Recognition of a Streptomyces oxidase-family protein by an antibody Fv

A tyrosine on a helix near the amino terminus marked the site on the target, a pyridoxamine 5'-phosphate oxidase family protein from an unclassified Streptomyces (possibly one domain of it). The binder was an antibody Fv, and numbering ran sequentially along each chain. Every structure and effect described here was computed, and none was measured.

Target: MRDRLYREKHVWLCTVRPDGSTHVTPVWFVFLKDSWWIGADGASVKVRNIEAFPRVSLALEDGRLPVVAEGEAVVHRGRFPERILDAFAAKYAWDASTPYRPDGERVLLEVPVRRWLLAGAAQ

Starting design: VH: EVQLVESGGGLVQPGGSLRLSCAASGFEFFYSTLHWVRQAPGKGLEWVASINQVHDTTSYADSVKGRFTISADTSKNTAYLQMNSLRAEDTAVYYCAREKLRVSSDGSQYYYLDYWGQGTLVTVSS VL: DIQMTQSPSSLSASVGDRVTITCRASQSIGNNLAWYQQKPGKAPKLLIYSASTLQSGVPSRFSGSRSGTDFTLTISSLQPEDFATYYCQQYDSSSGIWTFGQGTKVEIK

Predicted structure:
């Protein structure tokens, strides 16, 4: 499981909209010290959802060997920690703090794992 | 505080083998790329090998291909250089170094070695 | 392979002098060049990356510049602690190969 958290390129992030409906999107991530770390556009749907209701679920791509986590996301604004930037650089050759748009804001989402749902059957 | 501590150097005969170790601390080892760089006595720096652990990829200088193997053990935060079929020209101080990548706003990627260990001496002599 | 030609191989200078070291790449490498300082018996230390960006903690008397494939390290006013050997380094992403210049020894006059 630890090797997959380090090597797999995407996690599916599930958030809850204000009306109670769900939103699911694939994101880049690094996993450090029992937390998922995700760079995001500060104006994105996932960030608005989290700011209204912070409970999220995360699932890796392979449903045959499922890795599913639940937690409450924290939105960090401002400078990204160096260890997080280094992890994204090592994994994606990319600066996670780089705005998608020239005048956009990047935020850092931290999801400390509250619960692992690894007992589910494949598929 | 970042630390890289090399060990395993010593005297070995031509054709022999040694394994060098680089113990790392103070940074996220598995989200790193580590390098071996050597320096023969009175000579300049020569890059030897690298390992990117996230992508499980390695690279080697032509002078060592087929003789040297770089590896890492994430459970011990340690990188290794297995040196086989050693030659007199392999005599050098071997440094372990950490790669940094910076990406500029235009997407350009800049690679450099921001932290170096103290080195370990390998002497290949009859 | 990309070759790095560093000049001069050595120089003598006095404290307070302006010192210039050059490194020429055999083909375009953009700004993908770093400079290192090495004192006898010590590991190399990073000074400059991306041709002109100072590493944290490096004195402002050090600067780097690029003109085409020519790269320059300048020490504006040489200090006693600056007598060392300096190396340039590039990385070729197409081959995965790292290349150092042969070094420039800066000695006290």

At the outset, heavy-chain CDR-H1 lay against target Tyr6 and the strand from Val30 to Leu32. CDR-H2 met target Arg7, Ala90 and Lys91, while CDR-H3 ran from target Glu82 to Asp95.

Trial 1. The heavy-chain edit p.Val54Ile lengthened a CDR-H2 residue that touched target Ala90 and Lys91 and hydrogen-bonded through its backbone to Arg7. Once this variant was adopted, the binder was predicted to bind more tightly, and the edit was carried forward. Ile54 lay against target Tyr6 and Lys91, so its extra carbon probably bridged the two helices better.

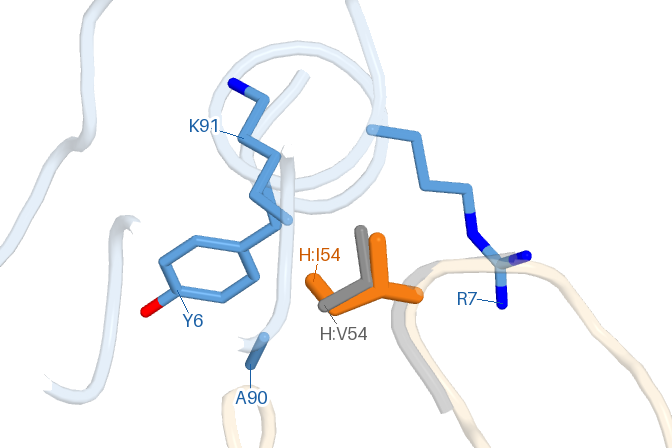
Heavy-chain p.Val54Ile with target Tyr6, Arg7, Ala90 and Lys91; close-ups show old side chains in gray, new ones in orange and target residues in blue. Each close-up shows one of several predicted models, with close polar atoms joined by dashes; the text counts only contacts that most of the models share.

Trial 2. Heavy-chain p.Phe30Ile replaced a CDR-H1 ring resting on target Tyr6 and Arg7. The edit was likely neutral for binding relative to the best design so far, and was not kept. Ile30 still touched Tyr6, suggesting that an aliphatic group could cover it adequately.

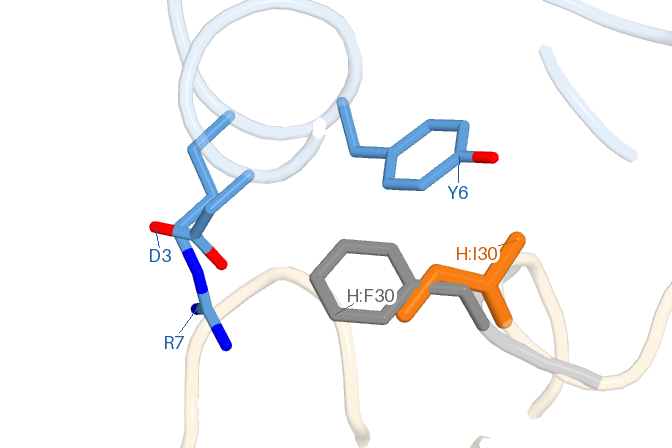
Heavy-chain p.Phe30Ile with target Asp3, Tyr6 and Arg7.

Trial 3. Heavy-chain p.Phe30Glu came with the reversion p.Ile54Val; both old residues touched target Tyr6. Against the best design so far, predicted binding was judged far worse. No reliable complex emerged. Uncovering Tyr6 and placing a charge beside it was a plausible cause, although the edits were not separated.

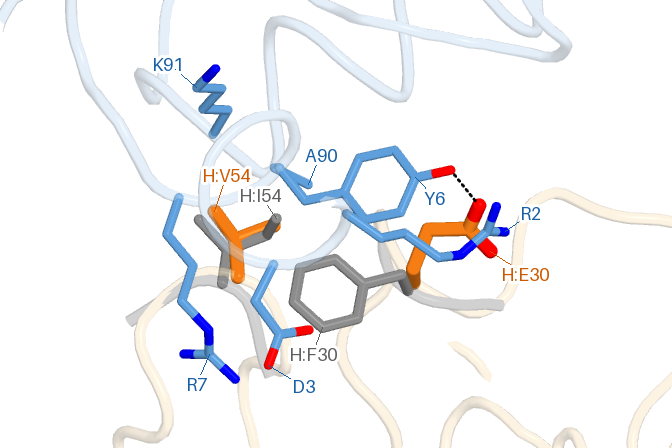
Heavy-chain p.Phe30Glu and p.Ile54Val with target Tyr6, Arg7, Ala90 and Lys91.

Trial 4. Heavy-chain p.Phe30Lys put a positive charge in place of the ring on target Tyr6 and Arg7. Carrying it, the binder was severely impaired in predicted binding and could not be placed with confidence. Lysine presumably suited neither the aromatic surface nor the nearby arginine.

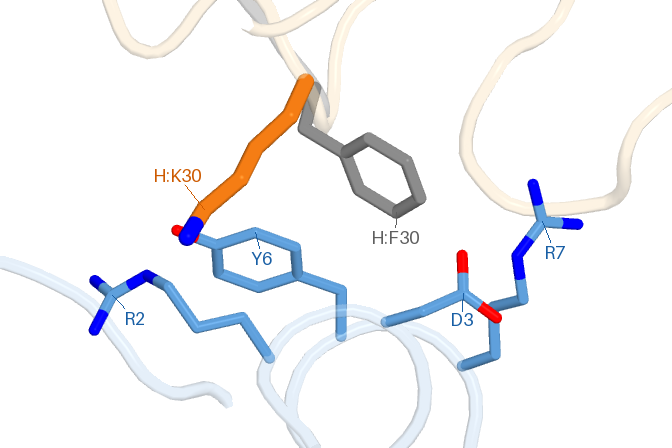
Heavy-chain p.Phe30Lys, laid onto the earlier design's pose, with target Asp3, Tyr6 and Arg7.

Trial 5. Heavy-chain p.Glu28Asp and p.Gln109Lys accompanied light-chain p.Tyr91Phe. Glu28 touched target Leu32 and paired with Arg83, Gln109 grazed target Ala93, and Tyr91 had no stable partner. With these edits, the binder was expected to bind as before, and none was kept. Asp28 preserved the salt bridge, Lys109 settled against Ala93, and Phe91 made no lasting contact.

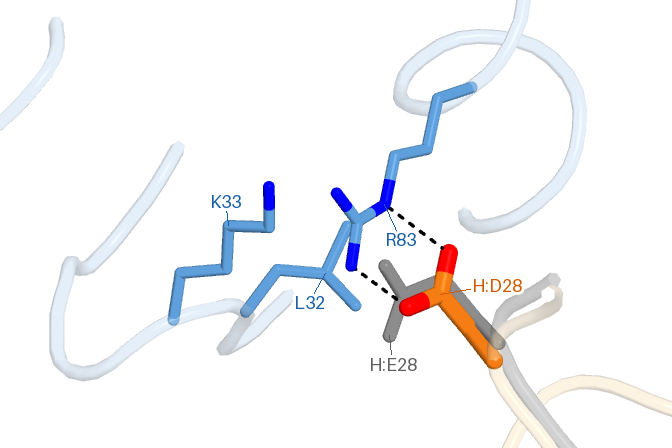
Heavy-chain p.Glu28Asp with target Leu32, Lys33 and Arg83.

Trial 6. Heavy-chain p.Glu28Tyr, p.Arg102His and p.Val103Leu altered residues that respectively paired with target Arg83, paired with Glu82, and touched Ala93 and Trp94. Together they were likely to be highly detrimental to binding. The model found no convincing arrangement. Lost charge pairing or crowding near Trp94 could have been responsible.

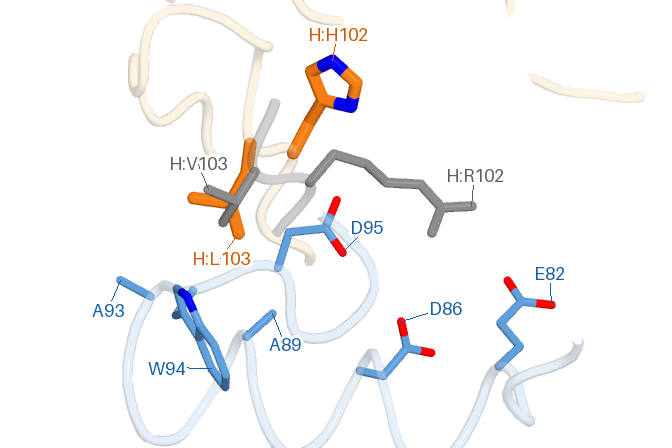
Heavy-chain p.Arg102His and p.Val103Leu with target Glu82, Asp86, Ala93 and Trp94.

Trial 7. Heavy-chain p.Tyr31Lys, p.Ile54Val and p.Leu101Ile were combined. Tyr31 nestled among target Tyr6, Val30, Phe31, Leu32 and Ala87, hydrogen-bonding to the Phe31 backbone. Ile54 touched target Tyr6 and Lys91, and Leu101 covered Ala89 and Ala93. Computed binding was judged far worse than that of the best design so far, and the complex was uncertain. Losing the well-embedded tyrosine was the leading suspect, though it was never tested alone.

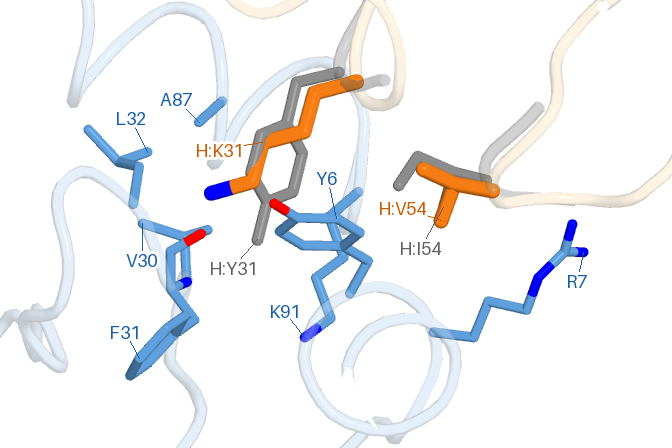
Heavy-chain p.Tyr31Lys and p.Ile54Val, laid onto the earlier design's pose, with target Tyr6, Val30, Phe31, Leu32 and Lys91.

Trial 8. Heavy-chain p.Arg102Leu replaced a CDR-H3 residue that formed a salt bridge with target Glu82. Carrying this edit, the binder was impaired in predicted binding. Leu102 found no lasting partner, and neighbouring Leu101 lost target Ala89. The ion pair had probably helped hold the loop against the helix.

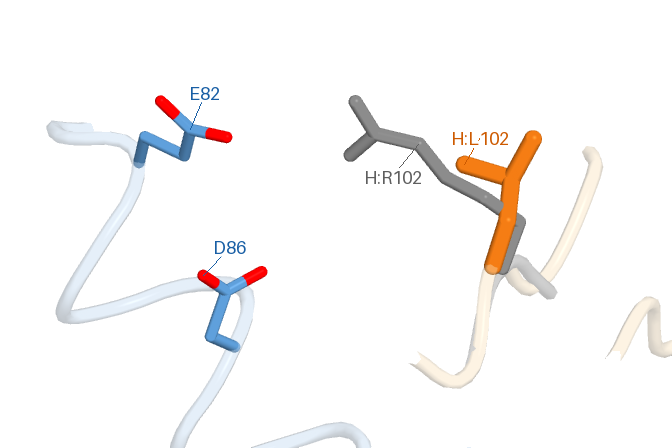
Heavy-chain p.Arg102Leu with target Glu82 and Asp86.

Trial 9. Heavy-chain p.Ile54Phe enlarged the side chain between target Tyr6 and Lys91. With phenylalanine in place, the binder was predicted to bind far more loosely, with no dependable placement. The space apparently accepted valine and suited isoleucine, but could not accommodate a ring.

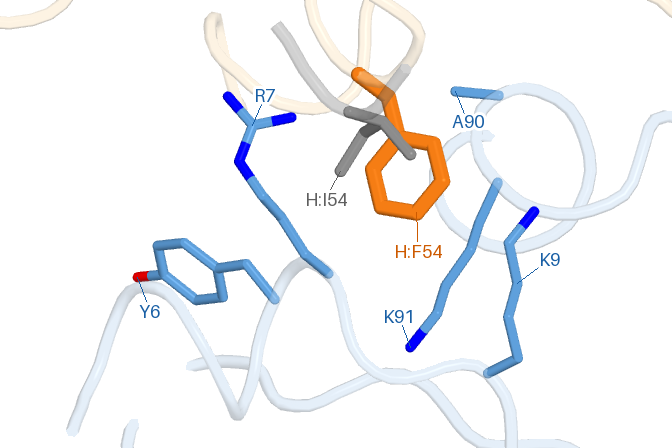
Heavy-chain p.Ile54Phe with target Tyr6, Arg7, Ala90 and Lys91.

Trial 10. Heavy-chain p.Glu28Asp, p.Phe30Tyr and p.Arg102Lys conservatively changed residues facing target Leu32 and Arg83, Tyr6 and Arg7, and Glu82, respectively. The combination was likely very harmful to binding, and it gave no trustworthy structure. Asp28 had been tolerated in trial 5, which cast suspicion on the added hydroxyl of Tyr30 or the shorter reach of Lys102.

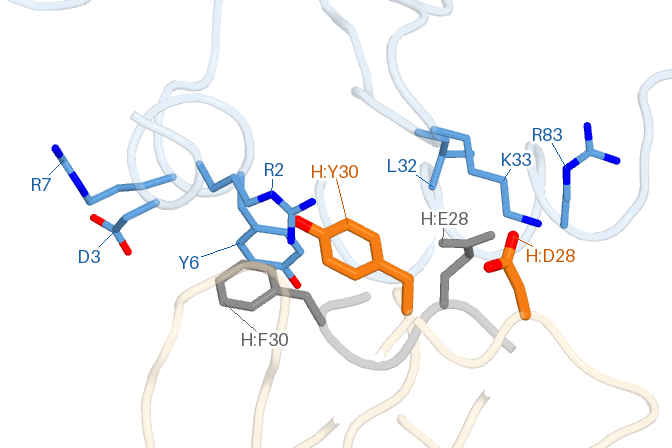
Heavy-chain p.Glu28Asp and p.Phe30Tyr with target Tyr6, Arg7, Leu32 and Arg83.

Trial 11. Heavy-chain p.Asp56Trp and p.Arg102His replaced a residue that only brushed target Arg7 and the partner of target Glu82. Predicted binding was judged far worse than for the best design so far, and the binding mode was unresolved. Mostly neutral histidine would be a poor partner for Glu82, but the bulky tryptophan may also have contributed.

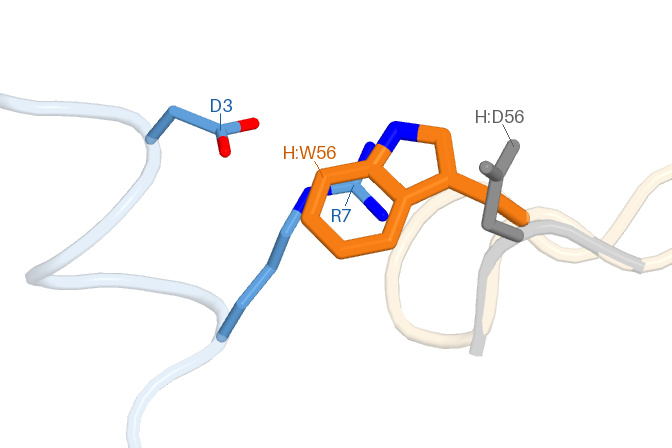
Heavy-chain p.Asp56Trp, laid onto the earlier design's pose, with target Asp3 and Arg7.

Trial 12. Heavy-chain p.Phe30Ile, p.Asp56Arg and p.Gln109Lys replaced the ring on target Tyr6 and Arg7 and two residues that grazed Arg7 and Ala93. Carrying all three, the binder was improved in predicted binding and became the best design so far. Arg56 formed a salt bridge with target Asp3 and lay along Arg7 despite their like charges. Ile30 touched target Tyr6, while heavy-chain Lys109 and Asn52 hydrogen-bonded to the backbones of target Ala93 and Ala90, respectively. Ile30 and Lys109 had appeared in neutral trials, making Arg56 a plausible but unproven source of the gain.

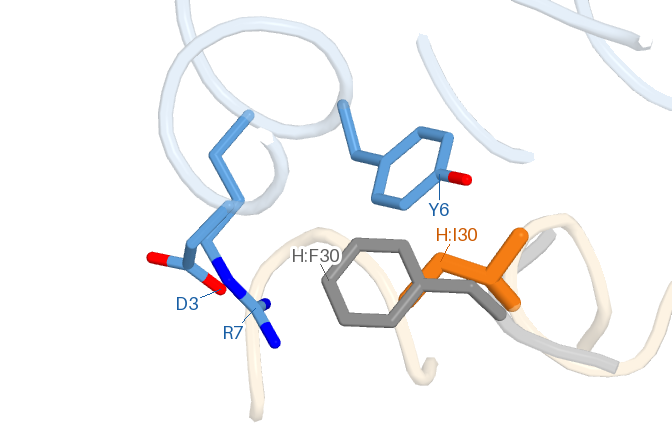
Heavy-chain p.Phe30Ile with target Asp3, Tyr6 and Arg7.

Trial 13. Heavy-chain p.Arg56Thr replaced the partner of target Asp3, and p.Arg102Tyr changed a residue that lacked stable contacts in this design. Once both were introduced, the binder was expected to bind more loosely. Thr56 only skimmed target Arg7, and Tyr102 found no partner. Loss of the Asp3 salt bridge fitted the result, although both edits removed positive charge.

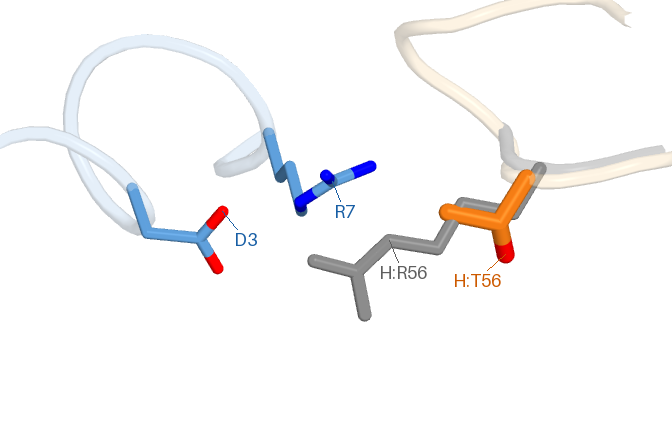
Heavy-chain p.Arg56Thr with target Asp3 and Arg7.

Trial 14. Heavy-chain p.Glu28Asp came with p.Gln53Val. Glu28 touched target Leu32 and now paired with Lys33, while the Gln53 backbone hydrogen-bonded to target Arg7. The edits were likely neutral for binding and were not kept. Asp28 paired with target Arg83 instead. Val53 lost the hydrogen bond, perhaps offset by new contacts of heavy-chain Ile54 with target Arg7 and heavy-chain Tyr31 with target Lys91.

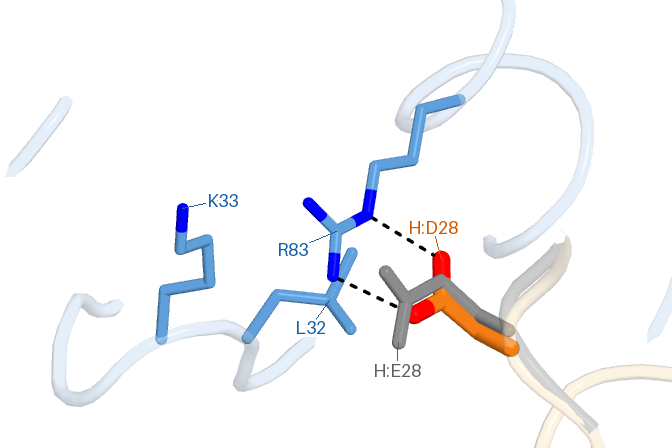
Heavy-chain p.Glu28Asp with target Leu32, Lys33 and Arg83.

Trial 15. Heavy-chain p.Asn52Ser shortened a residue hydrogen-bonded to the target Ala90 backbone, and light-chain p.Ser95Thr changed one with no stable partner. Computed binding was judged better than that of the best design so far, and both edits were carried forward. Neither new residue held a contact, so the cause was unclear. CDR-H2 may have settled differently, since heavy-chain His55 took over the bond to Ala90 and Ile54 reached target Arg7. Heavy-chain Lys109, however, lost its hydrogen bond.

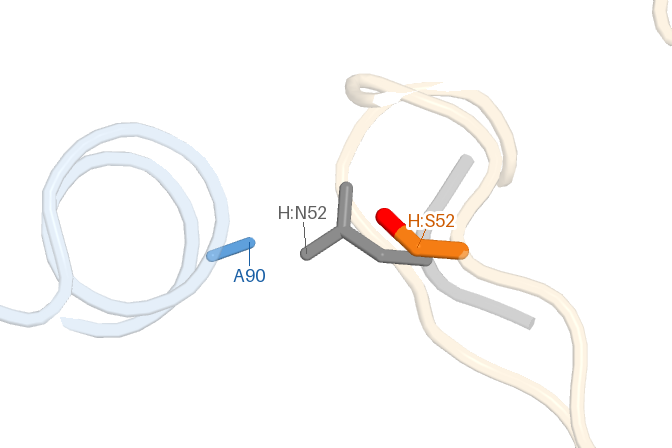
Heavy-chain p.Asn52Ser with target Ala90.

Trial 16. Heavy-chain p.Leu101Trp enlarged the residue covering target Ala89 and Ala93. Carrying it, the binder was greatly impaired in predicted binding. Trp101 touched both alanines and also target Trp94, but heavy-chain Val103 lost Trp94 and Lys109 lost Ala93. The indole seemed to displace its neighbours from the surface.

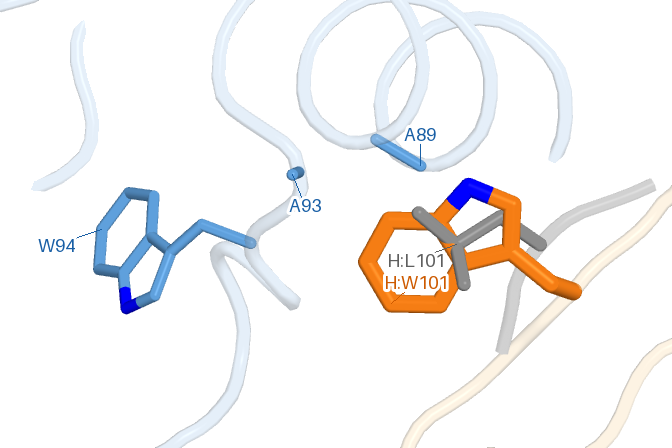
Heavy-chain p.Leu101Trp with target Ala89, Ala93 and Trp94.

The best design overall came from trial 15. It carried heavy-chain p.Phe30Ile, p.Asn52Ser, p.Val54Ile, p.Asp56Arg and p.Gln109Lys, with light-chain p.Ser95Thr. Its predicted binding was far better than that of the starting design, and its interface was modelled with confidence.

Final design: VH: EVQLVESGGGLVQPGGSLRLSCAASGFEFIYSTLHWVRQAPGKGLEWVASISQIHRTTSYADSVKGRFTISADTSKNTAYLQMNSLRAEDTAVYYCAREKLRVSSDGSKYYYLDYWGQGTLVTVSS VL: DIQMTQSPSSLSASVGDRVTITCRASQSIGNNLAWYQQKPGKAPKLLIYSASTLQSGVPSRFSGSRSGTDFTLTISSLQPEDFATYYCQQYDSSTGIWTFGQGTKVEIK

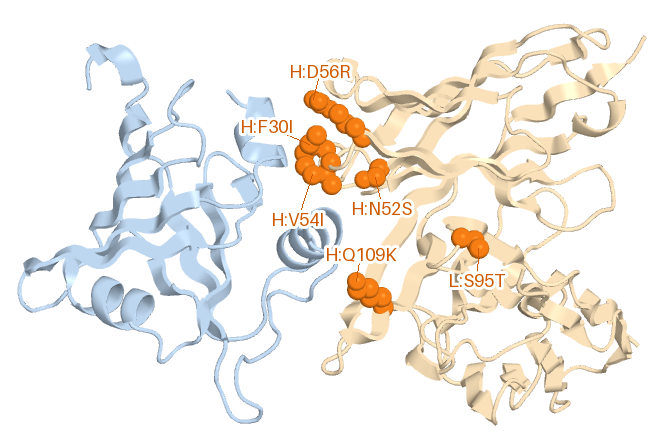
The whole final complex, with the target in pale blue, the binder in pale orange and side chains differing from the start as orange spheres.

The predictions favored a nonpolar core of well-matched size, supplied by the heavy chain. Target Tyr6 was best covered by phenylalanine or isoleucine at heavy-chain position 30 and isoleucine at 54, with Tyr31 lying against the target strand and bonding to its backbone. Heavy-chain Leu101 suited target Ala89 and Ala93, and Val103 met target Trp94.

Around this core, the predictions favored complementary charge: heavy-chain Arg56 toward target Asp3, and heavy-chain Lys100 and Arg102 toward target Glu82 and Asp86. Either acidic residue served at heavy-chain position 28. The heavy-chain changes they disfavored were a charge at 30, phenylalanine at 54, tryptophan at 101 and loss of the arginine at 102, with less certain evidence against replacing Tyr31 or Arg56.